Antibody Fv design against the MJ1316 RNA cyclic group end recognition domain

This site on a bacterial MJ1316 domain poses a mixed chemical problem. A binder has to satisfy the backbone of an exposed strand and cover nonpolar side chains on that strand and the nearby helices, all amid charged residues. Every structure and binding effect described here comes from prediction, not from laboratory measurement.

Target sequence: MIPIQDLFSKIRWDKEFGKGHFEIGYEDHWEEKIIRIAFKKIVFEEGNHFSFQIKLGGEMVTIPFHRIKEVYRDGGIIWQRSR

Starting design: VH: EVQLVESGGGLVQPGGSLRLSCAASGFTFRYYFDHWVRQAPGKGLEWVAYISPSLGSISYADSVKGRFTISADTSKNTAYLQMNSLRAEDTAVYYCARDEIDEDAEEKFLFPGDLAYWGQGTLVTVSS VL: DIQMTQSPSSLSASVGDRVTITCRASQSIGNFFAWYQQKPGKAPKLLIYSATSLQSGVPSRFSGSRSGTDFTLTISSLQPEDFATYYCQQFDFDSVTFGQGTKVEIK

Predicted starting complex, target first:
Amino acid sequence: MIPIQDLFSKIRWDKEFGKGHFEIGYEDHWEEKIIRIAFKKIVFEEGNHFSFQIKLGGEMVTIPFHRIKEVYRDGGIIWQRSR
Amino acid sequence: EVQLVESGGGLVQPGGSLRLSCAASGFTFRYYFDHWVRQAPGKGLEWVAYISPSLGSISYADSVKGRFTISADTSKNTAYLQMNSLRAEDTAVYYCARDEIDEDAEEKFLFPGDLAYWGQGTLVTVSS
Amino acid sequence: DIQMTQSPSSLSASVGDRVTITCRASQSIGNFFAWYQQKPGKAPKLLIYSATSLQSGVPSRFSGSRSGTDFTLTISSLQPEDFATYYCQQFDFDSVTFGQGTKVEIK
């Protein structure tokens, strides 16, 4: 199967595929619901295969990759994790 | 057993119209893409359009935009291709094909992918 | 649009030969790629999905590989039933593109 990192690489580097407004949905541990955030707000750390960072209210928050449950393009869901 | 059956092909004059149907049976997955792929005599495969009713997405090849319309009736599990303003170069065998997404997969891509299921095709001939 | 350059256009081989067909993408497409077989008068059949994964029911003599933007379909020992035309395919949200095909003929 194609891993989600391949999808993210395609969004970041493929000129045609990367057109559009991408969002990710990650699971909020405390409220047990999906929070959507624009893909452009994600900070990837080179060499870190376990987590990503997002900036919320001026503060960097670290989110494990396994909490990503959904990816959207222009409002339409394009990837989903079962759990 | 899964099956796709195309119908509606025939002989039509340039500028005319035809409506193709793709009746699906035996499929159980919630997320899927129905495609039309055509093949002119002695030529290769050319993608025409797709629709996913469950995901609300439709796309067309540039060669048919504005002339062809893809649609679906989910209650009949049938996809349609309305072909208007037909030209000689639209002469081809038209296949429908389905890409189903396994809902039980740990990770799943919900956009068009590999075409695992194909019908037998229906011939459209556009000739004076 | 992404261009898929498939080679060769045709080839002739004997039963038992190792056959290799290549397809080059004009830009990086990852593993969003598939191979199909089409016999005369029949619909295409999916052989390889996600560039390297063998479709259920396809004989193990078929394999797919990728190196960058170069994709390869290999038949390790050609059989009489492998006489067919082979197509590569890439896909994304907006379009599906097939290569022009490779006709494999038995000597």

Binder residues are marked HC (heavy chain) or LC (light chain), and unmarked residues belong to the target. Numbering runs sequentially along each chain rather than following an antibody scheme. In the starting model, CDR-H3 pairs with the target backbone at I78, Q80 and S82, while light-chain loops reach I2, K10, D14, F17 and R73.

1. With HC F109S in place, predicted binding is weaker than for the starting design. This CDR-H3 phenylalanine rests against I2, L7 and W79, linking the target's N-terminal region to its strand. The serine variant cannot be placed reliably, probably because a small polar side chain leaves that nonpolar surface uncovered.

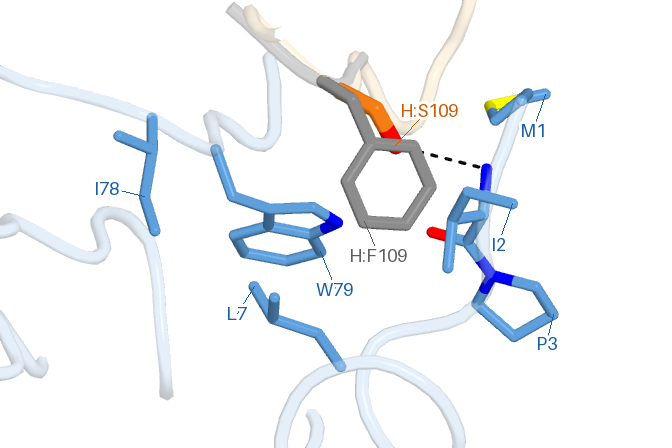
HC F109S near I2, L7 and W79, with the old side chain in gray, the new one in orange and target residues in blue. Dashes in these pictures mark polar contacts in a single prediction; the text counts only contacts that most of the models share.

2. HC L110V on the binder: predicted binding down against the starting design. The CDR-H3 leucine touches I77 and I78 and forms a backbone hydrogen bond with I78. With valine the binding mode is uncertain. Valine is also nonpolar, so its shorter reach or branching near the backbone may be the problem.

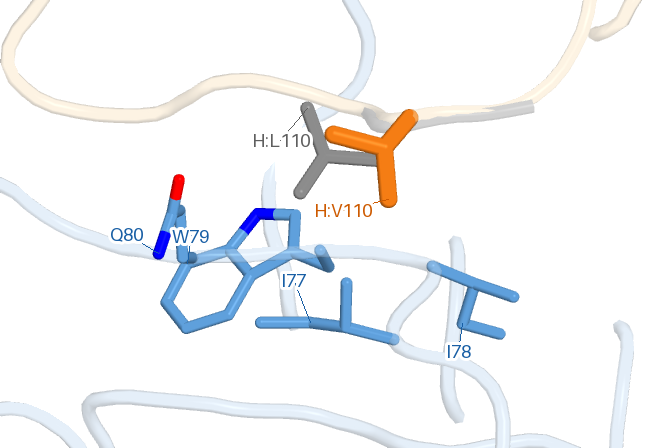
HC L110V beside I77, I78, W79 and Q80.

3. I'd call LC S50A with LC F93Q a predicted loser for binding. LC S50 in CDR-L2 touches I2, and LC F93 in CDR-L3 sits against F17, R73 and I78. The variant has no dependable placement. A polar amide seems a poor substitute for the ring, but the two mutations cannot be judged separately.

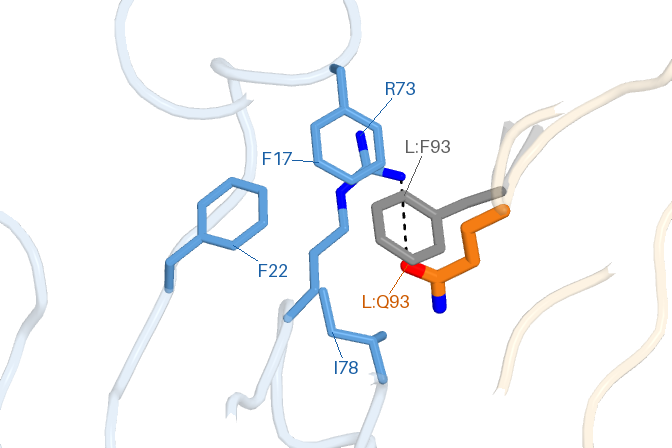
LC F93Q near F17, F22, R73 and I78.

4. With HC L110F in place, predicted binding is much stronger than for the starting design. Phenylalanine keeps the leucine's contacts with I77 and I78, including the backbone bond, and also reaches W79. Its broad ring plausibly covers the strand better, outweighing the loss of HC A105's hydrogen bond to S82 and HC K108's packing against Q80. This becomes the best design so far, and the following variants are built on it.

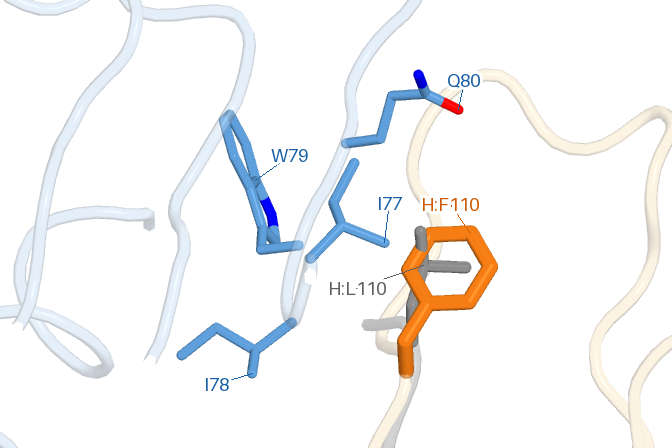
HC L110F beside I77, I78, W79 and Q80.

5. HC F111K with LC F32L on the binder: predicted binding down against the best design so far. HC F111 in CDR-H3 covers L7, F17 and I78, whereas lysine finds no stable partner. In CDR-L1, LC F32 spans I2, D6, L7 and K10, but leucine retains only I2. The binder shifts, with LC F93 leaving R73 and meeting L7. Losing either ring could be responsible.

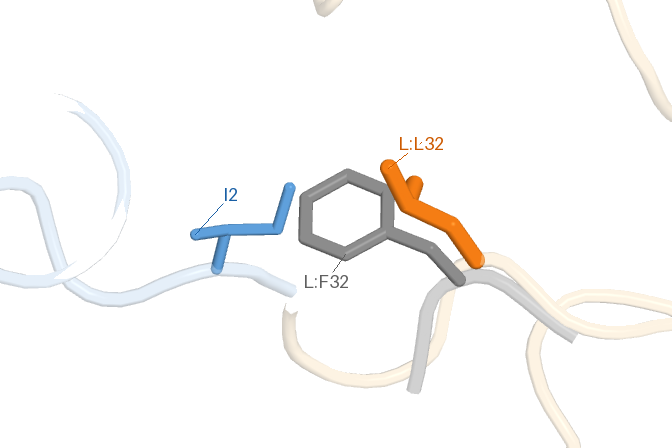
LC F32L near I2, with the earlier binder laid onto the new pose.

6. I'd call LC F93D a heavy loser for predicted binding. The ring against F17, R73 and I78 gives way to a carboxylate, and the complex can no longer be modelled with confidence. Aspartate could in principle pair with R73, but it probably cannot replace the nonpolar cover over F17 and I78.

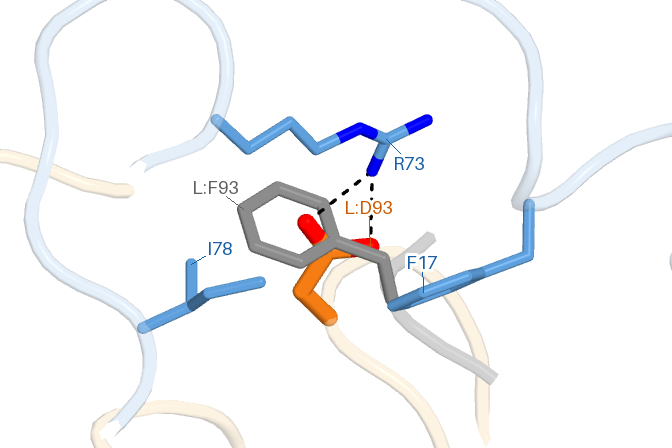
LC F93D near F17, R73 and I78.

7. With HC K108H in place, predicted binding is much weaker than for the best design so far. The CDR-H3 lysine holds Q80 through a backbone hydrogen bond. Histidine keeps that bond and adds packing and further hydrogen bonding with Q80, while HC E103 and HC A105 gain bonds to S82. The interface looks richer, so the contacts do not explain the drop.

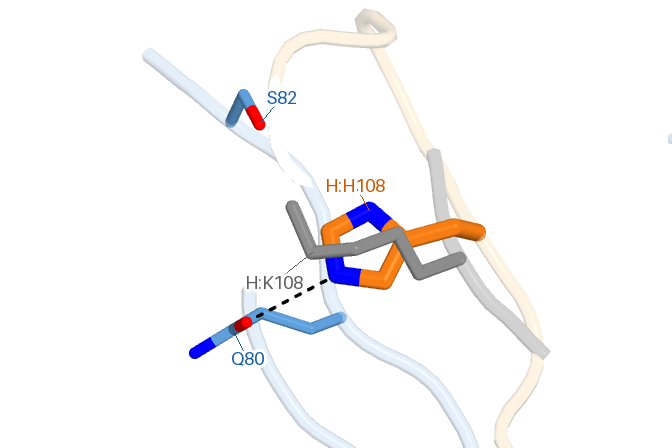
HC K108H near Q80 and S82.

8. HC K108N on the binder: predicted binding down against the best design so far. Asparagine preserves the backbone bond to Q80, and HC F110 now touches Q80 as well. Again no lost contact accounts for the result. Both replacements give up lysine's length and dependable positive charge, either of which might matter.

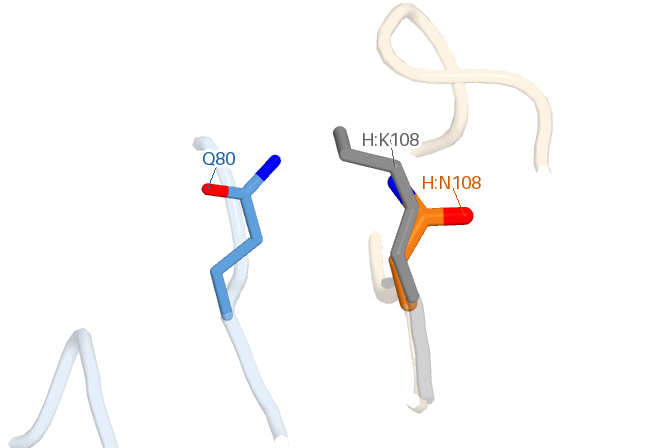
HC K108N beside Q80.

9. I'd call HC F110Y neutral for predicted binding. Tyrosine keeps the I77 and I78 contacts and the backbone bond, and trades contact with W79 for a hydrogen bond to Q80. The position appears to accept either aromatic ring, so touching W79 is not essential. Phenylalanine stays.

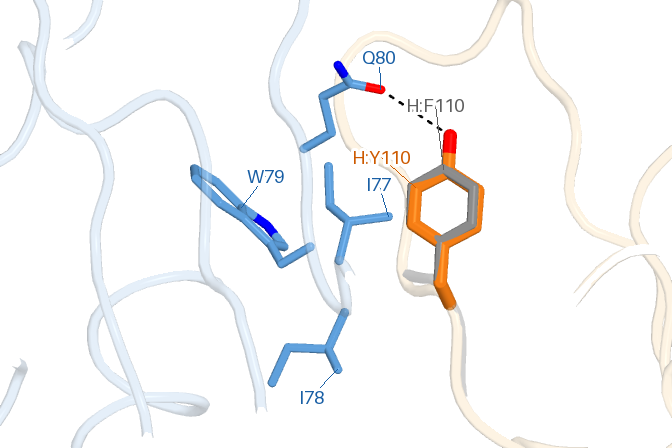
HC F110Y beside I77, I78, W79 and Q80.

10. With LC G30Y in place, predicted binding is about the same as for the best design so far. The CDR-L1 glycine only grazes D6, while tyrosine lies against it. LC F32 loses contact with L7, which may offset any gain. The mutation is not kept.

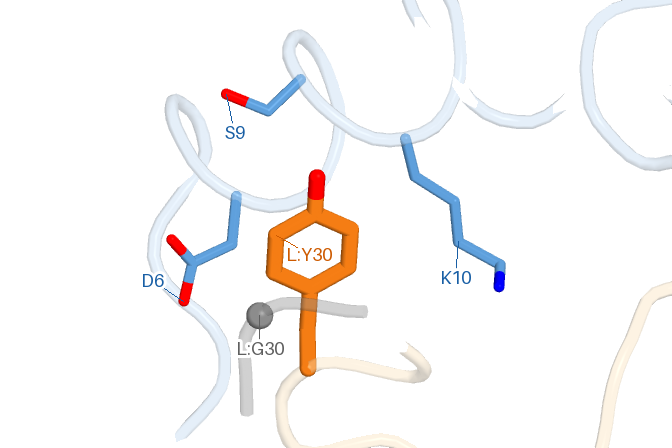
LC G30Y near D6, S9 and K10.

11. LC G30Y with LC F93M on the binder: predicted binding flat against the best design so far. Tyrosine now extends over D6, S9 and K10, and LC F32 again loses L7. Methionine reproduces the phenylalanine's contacts with F17, R73 and I78. Since LC G30Y alone is neutral, nonpolar bulk seems sufficient at LC 93, even without a ring. Neither mutation is carried forward.

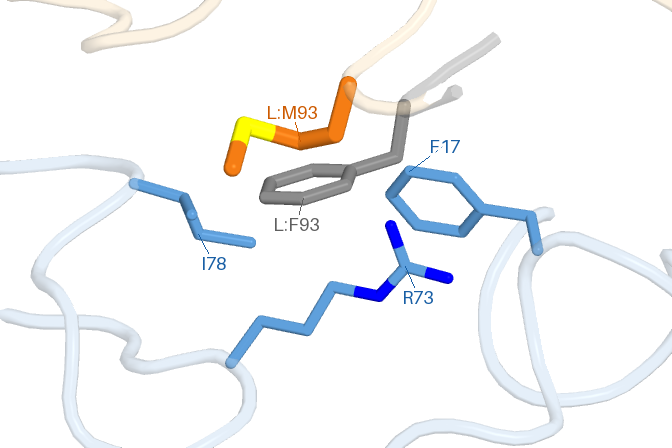
LC F93M near F17, R73 and I78.

12. I'd call HC F110V with HC F111Y a heavy loser for predicted binding. The original rings together cover I77, I78, W79, L7 and F17, and the variant has no trustworthy placement. Valine already fares poorly at HC 110 in variant 2. A hydroxyl at HC 111 may also be unwelcome in nonpolar surroundings, but that mutation is not tested alone.

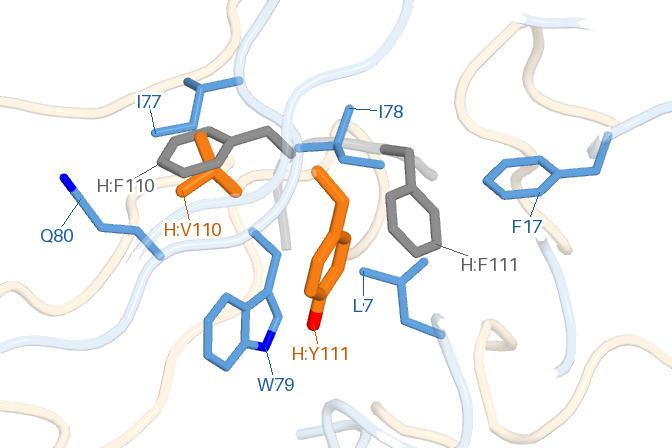
HC F110V and HC F111Y near L7, F17 and the strand from I77 to Q80.

13. With HC E106R and HC K108N in place, predicted binding is weaker than for the best design so far. Both CDR-H3 positions keep their backbone bonds, to S82 and Q80 respectively, so the contacts offer no explanation. HC K108N is unfavorable by itself, and a positive charge added nearby does not rescue it.

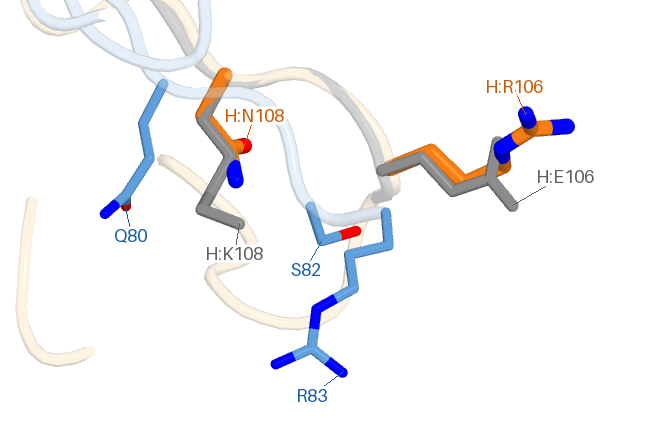
HC E106R and HC K108N near Q80, S82 and R83.

14. LC F93H on the binder: predicted binding down against the best design so far. Histidine still touches F17 and R73 and adds a hydrogen bond to R73, but it loses I78. Elsewhere, HC F110 gains contact with Q80. Alongside the aspartate and methionine results, this suggests that nonpolar coverage matters more here than polar pairing with the arginine.

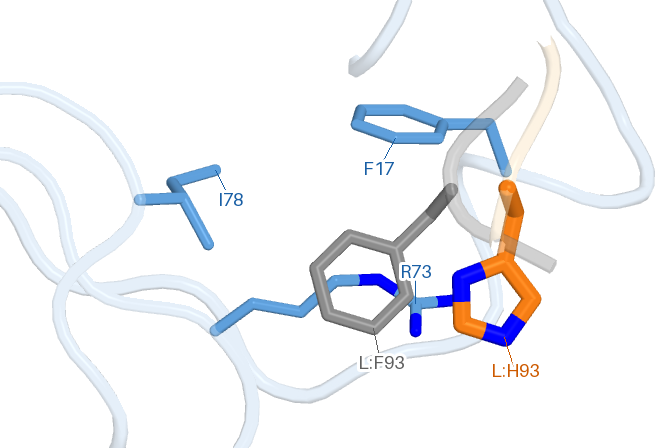
LC F93H near F17, R73 and I78.

15. I'd call HC E107R with LC F32H a heavy loser for predicted binding. The CDR-H3 glutamate lies against W79 and hydrogen-bonds to it, while LC F32 covers I2, D6, L7 and K10. The variant's binding mode is unresolved. Arginine could be repelled by R81, the glutamate's salt-bridge partner in the starting model, and histidine is more polar than phenylalanine. Either change might be at fault.

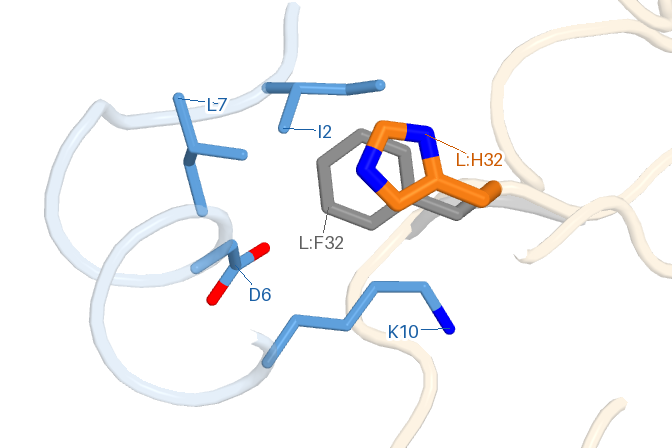
LC F32H near I2, D6, L7 and K10, with the variant laid onto the earlier design's pose.

16. With HC F111H and LC N31L in place, predicted binding is much weaker than for the best design so far. HC F111 covers L7, F17 and I78, whereas LC N31 in CDR-L1 only brushes M1, I2 and D6. No reliable complex emerges. A polar ring in the nonpolar patch is the likelier cause, though the pairing leaves this unproven.

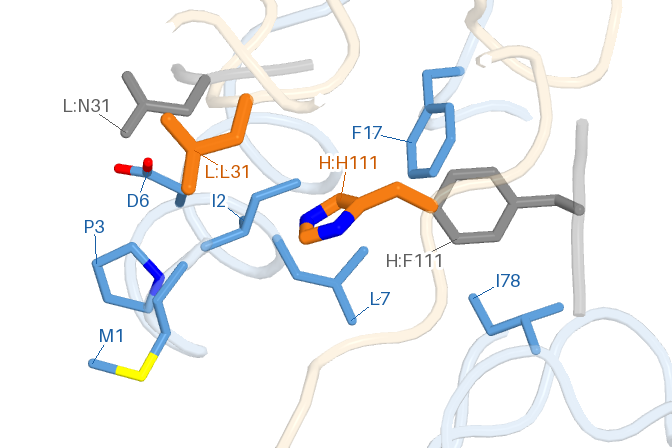
LC N31L and HC F111H near M1, I2, D6, L7, F17 and I78, with the variant laid onto the earlier design's pose.

17. LC Q27N with LC G30Y on the binder: predicted binding flat against the best design so far. The CDR-L1 glutamine only skims W13, D14 and K15, and the shorter asparagine makes no lasting contact. Tyrosine touches I2, D6 and K10 and hydrogen-bonds to the backbone of D6 and K10, but LC F32 again loses L7. These changes at the rim bring no net gain and are not kept.

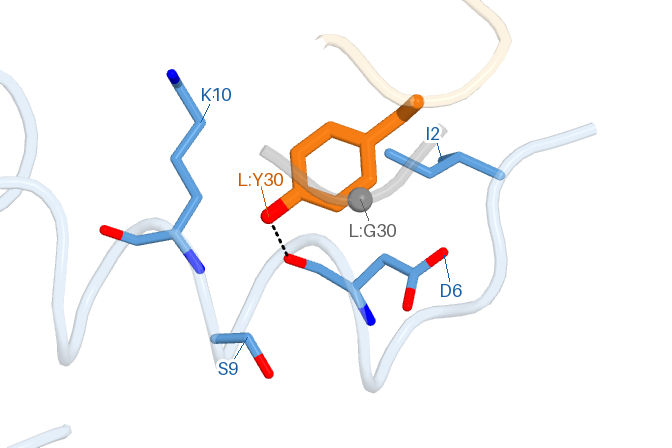
LC G30Y near I2, D6, S9 and K10.

18. I'd call HC S57R with LC D94F a predicted winner for binding. HC 57 in CDR-H2 has no consistent target contact as either serine or arginine. In CDR-L3, LC 94 gives up a salt bridge with R73 and lays a ring against E16 and F17. HC F111 gains K10, while LC F32 loses L7 and K10. Extra cover over F17 is a plausible explanation, but neither mutation is tested alone, and the arginine could act indirectly. Both are kept.

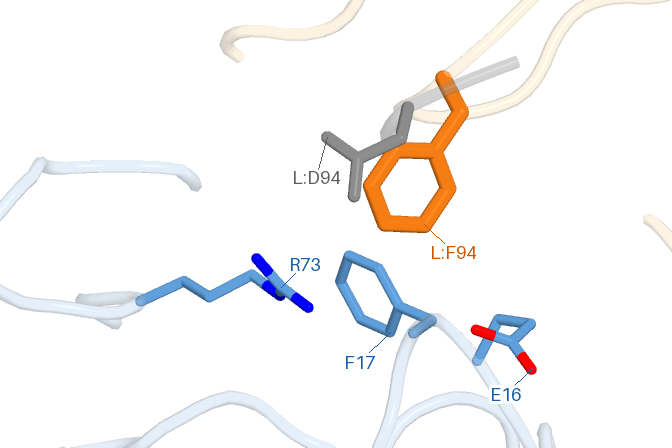
LC D94F near E16, F17 and R73.

Variant 18 is the best design overall, differing from the start by HC S57R, HC L110F and LC D94F. Its predicted binding is much stronger than the starting design's, with moderate confidence in the modelled interface.

Final design: VH: EVQLVESGGGLVQPGGSLRLSCAASGFTFRYYFDHWVRQAPGKGLEWVAYISPSLGRISYADSVKGRFTISADTSKNTAYLQMNSLRAEDTAVYYCARDEIDEDAEEKFFFPGDLAYWGQGTLVTVSS VL: DIQMTQSPSSLSASVGDRVTITCRASQSIGNFFAWYQQKPGKAPKLLIYSATSLQSGVPSRFSGSRSGTDFTLTISSLQPEDFATYYCQQFDFFSVTFGQGTKVEIK

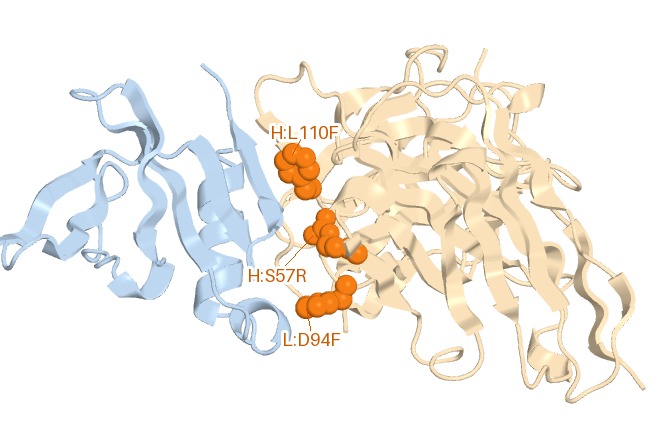
The final complex, with the target in pale blue, the binder in pale orange and side chains that differ from the start as orange spheres.

For this target, the predictions favor a CDR-H3 that pairs its backbone with S82, Q80 and I78 through HC 106, HC 108 and HC 110, supported by large nonpolar side chains. HC 109 suits phenylalanine against P3, L7 and W79. HC 110 prefers phenylalanine or tyrosine along the strand, and HC 108 does best as lysine, for reasons the contacts leave open. Evidence from paired mutations also supports keeping HC F111 over L7 and F17, HC E107 beside W79, and LC F32.

On the light chain, the predictions favor phenylalanine or, apparently, methionine at LC 93 against F17, R73 and I78. They also favor phenylalanine at LC 94 beside E16 and F17, at least together with HC R57. They disfavor serine at HC 109, valine at HC 110 and polar residues at LC 93, and show no benefit from tyrosine at LC 30. Added hydrogen bonds alone are a poor guide to predicted affinity at this site, especially when they cost nonpolar coverage.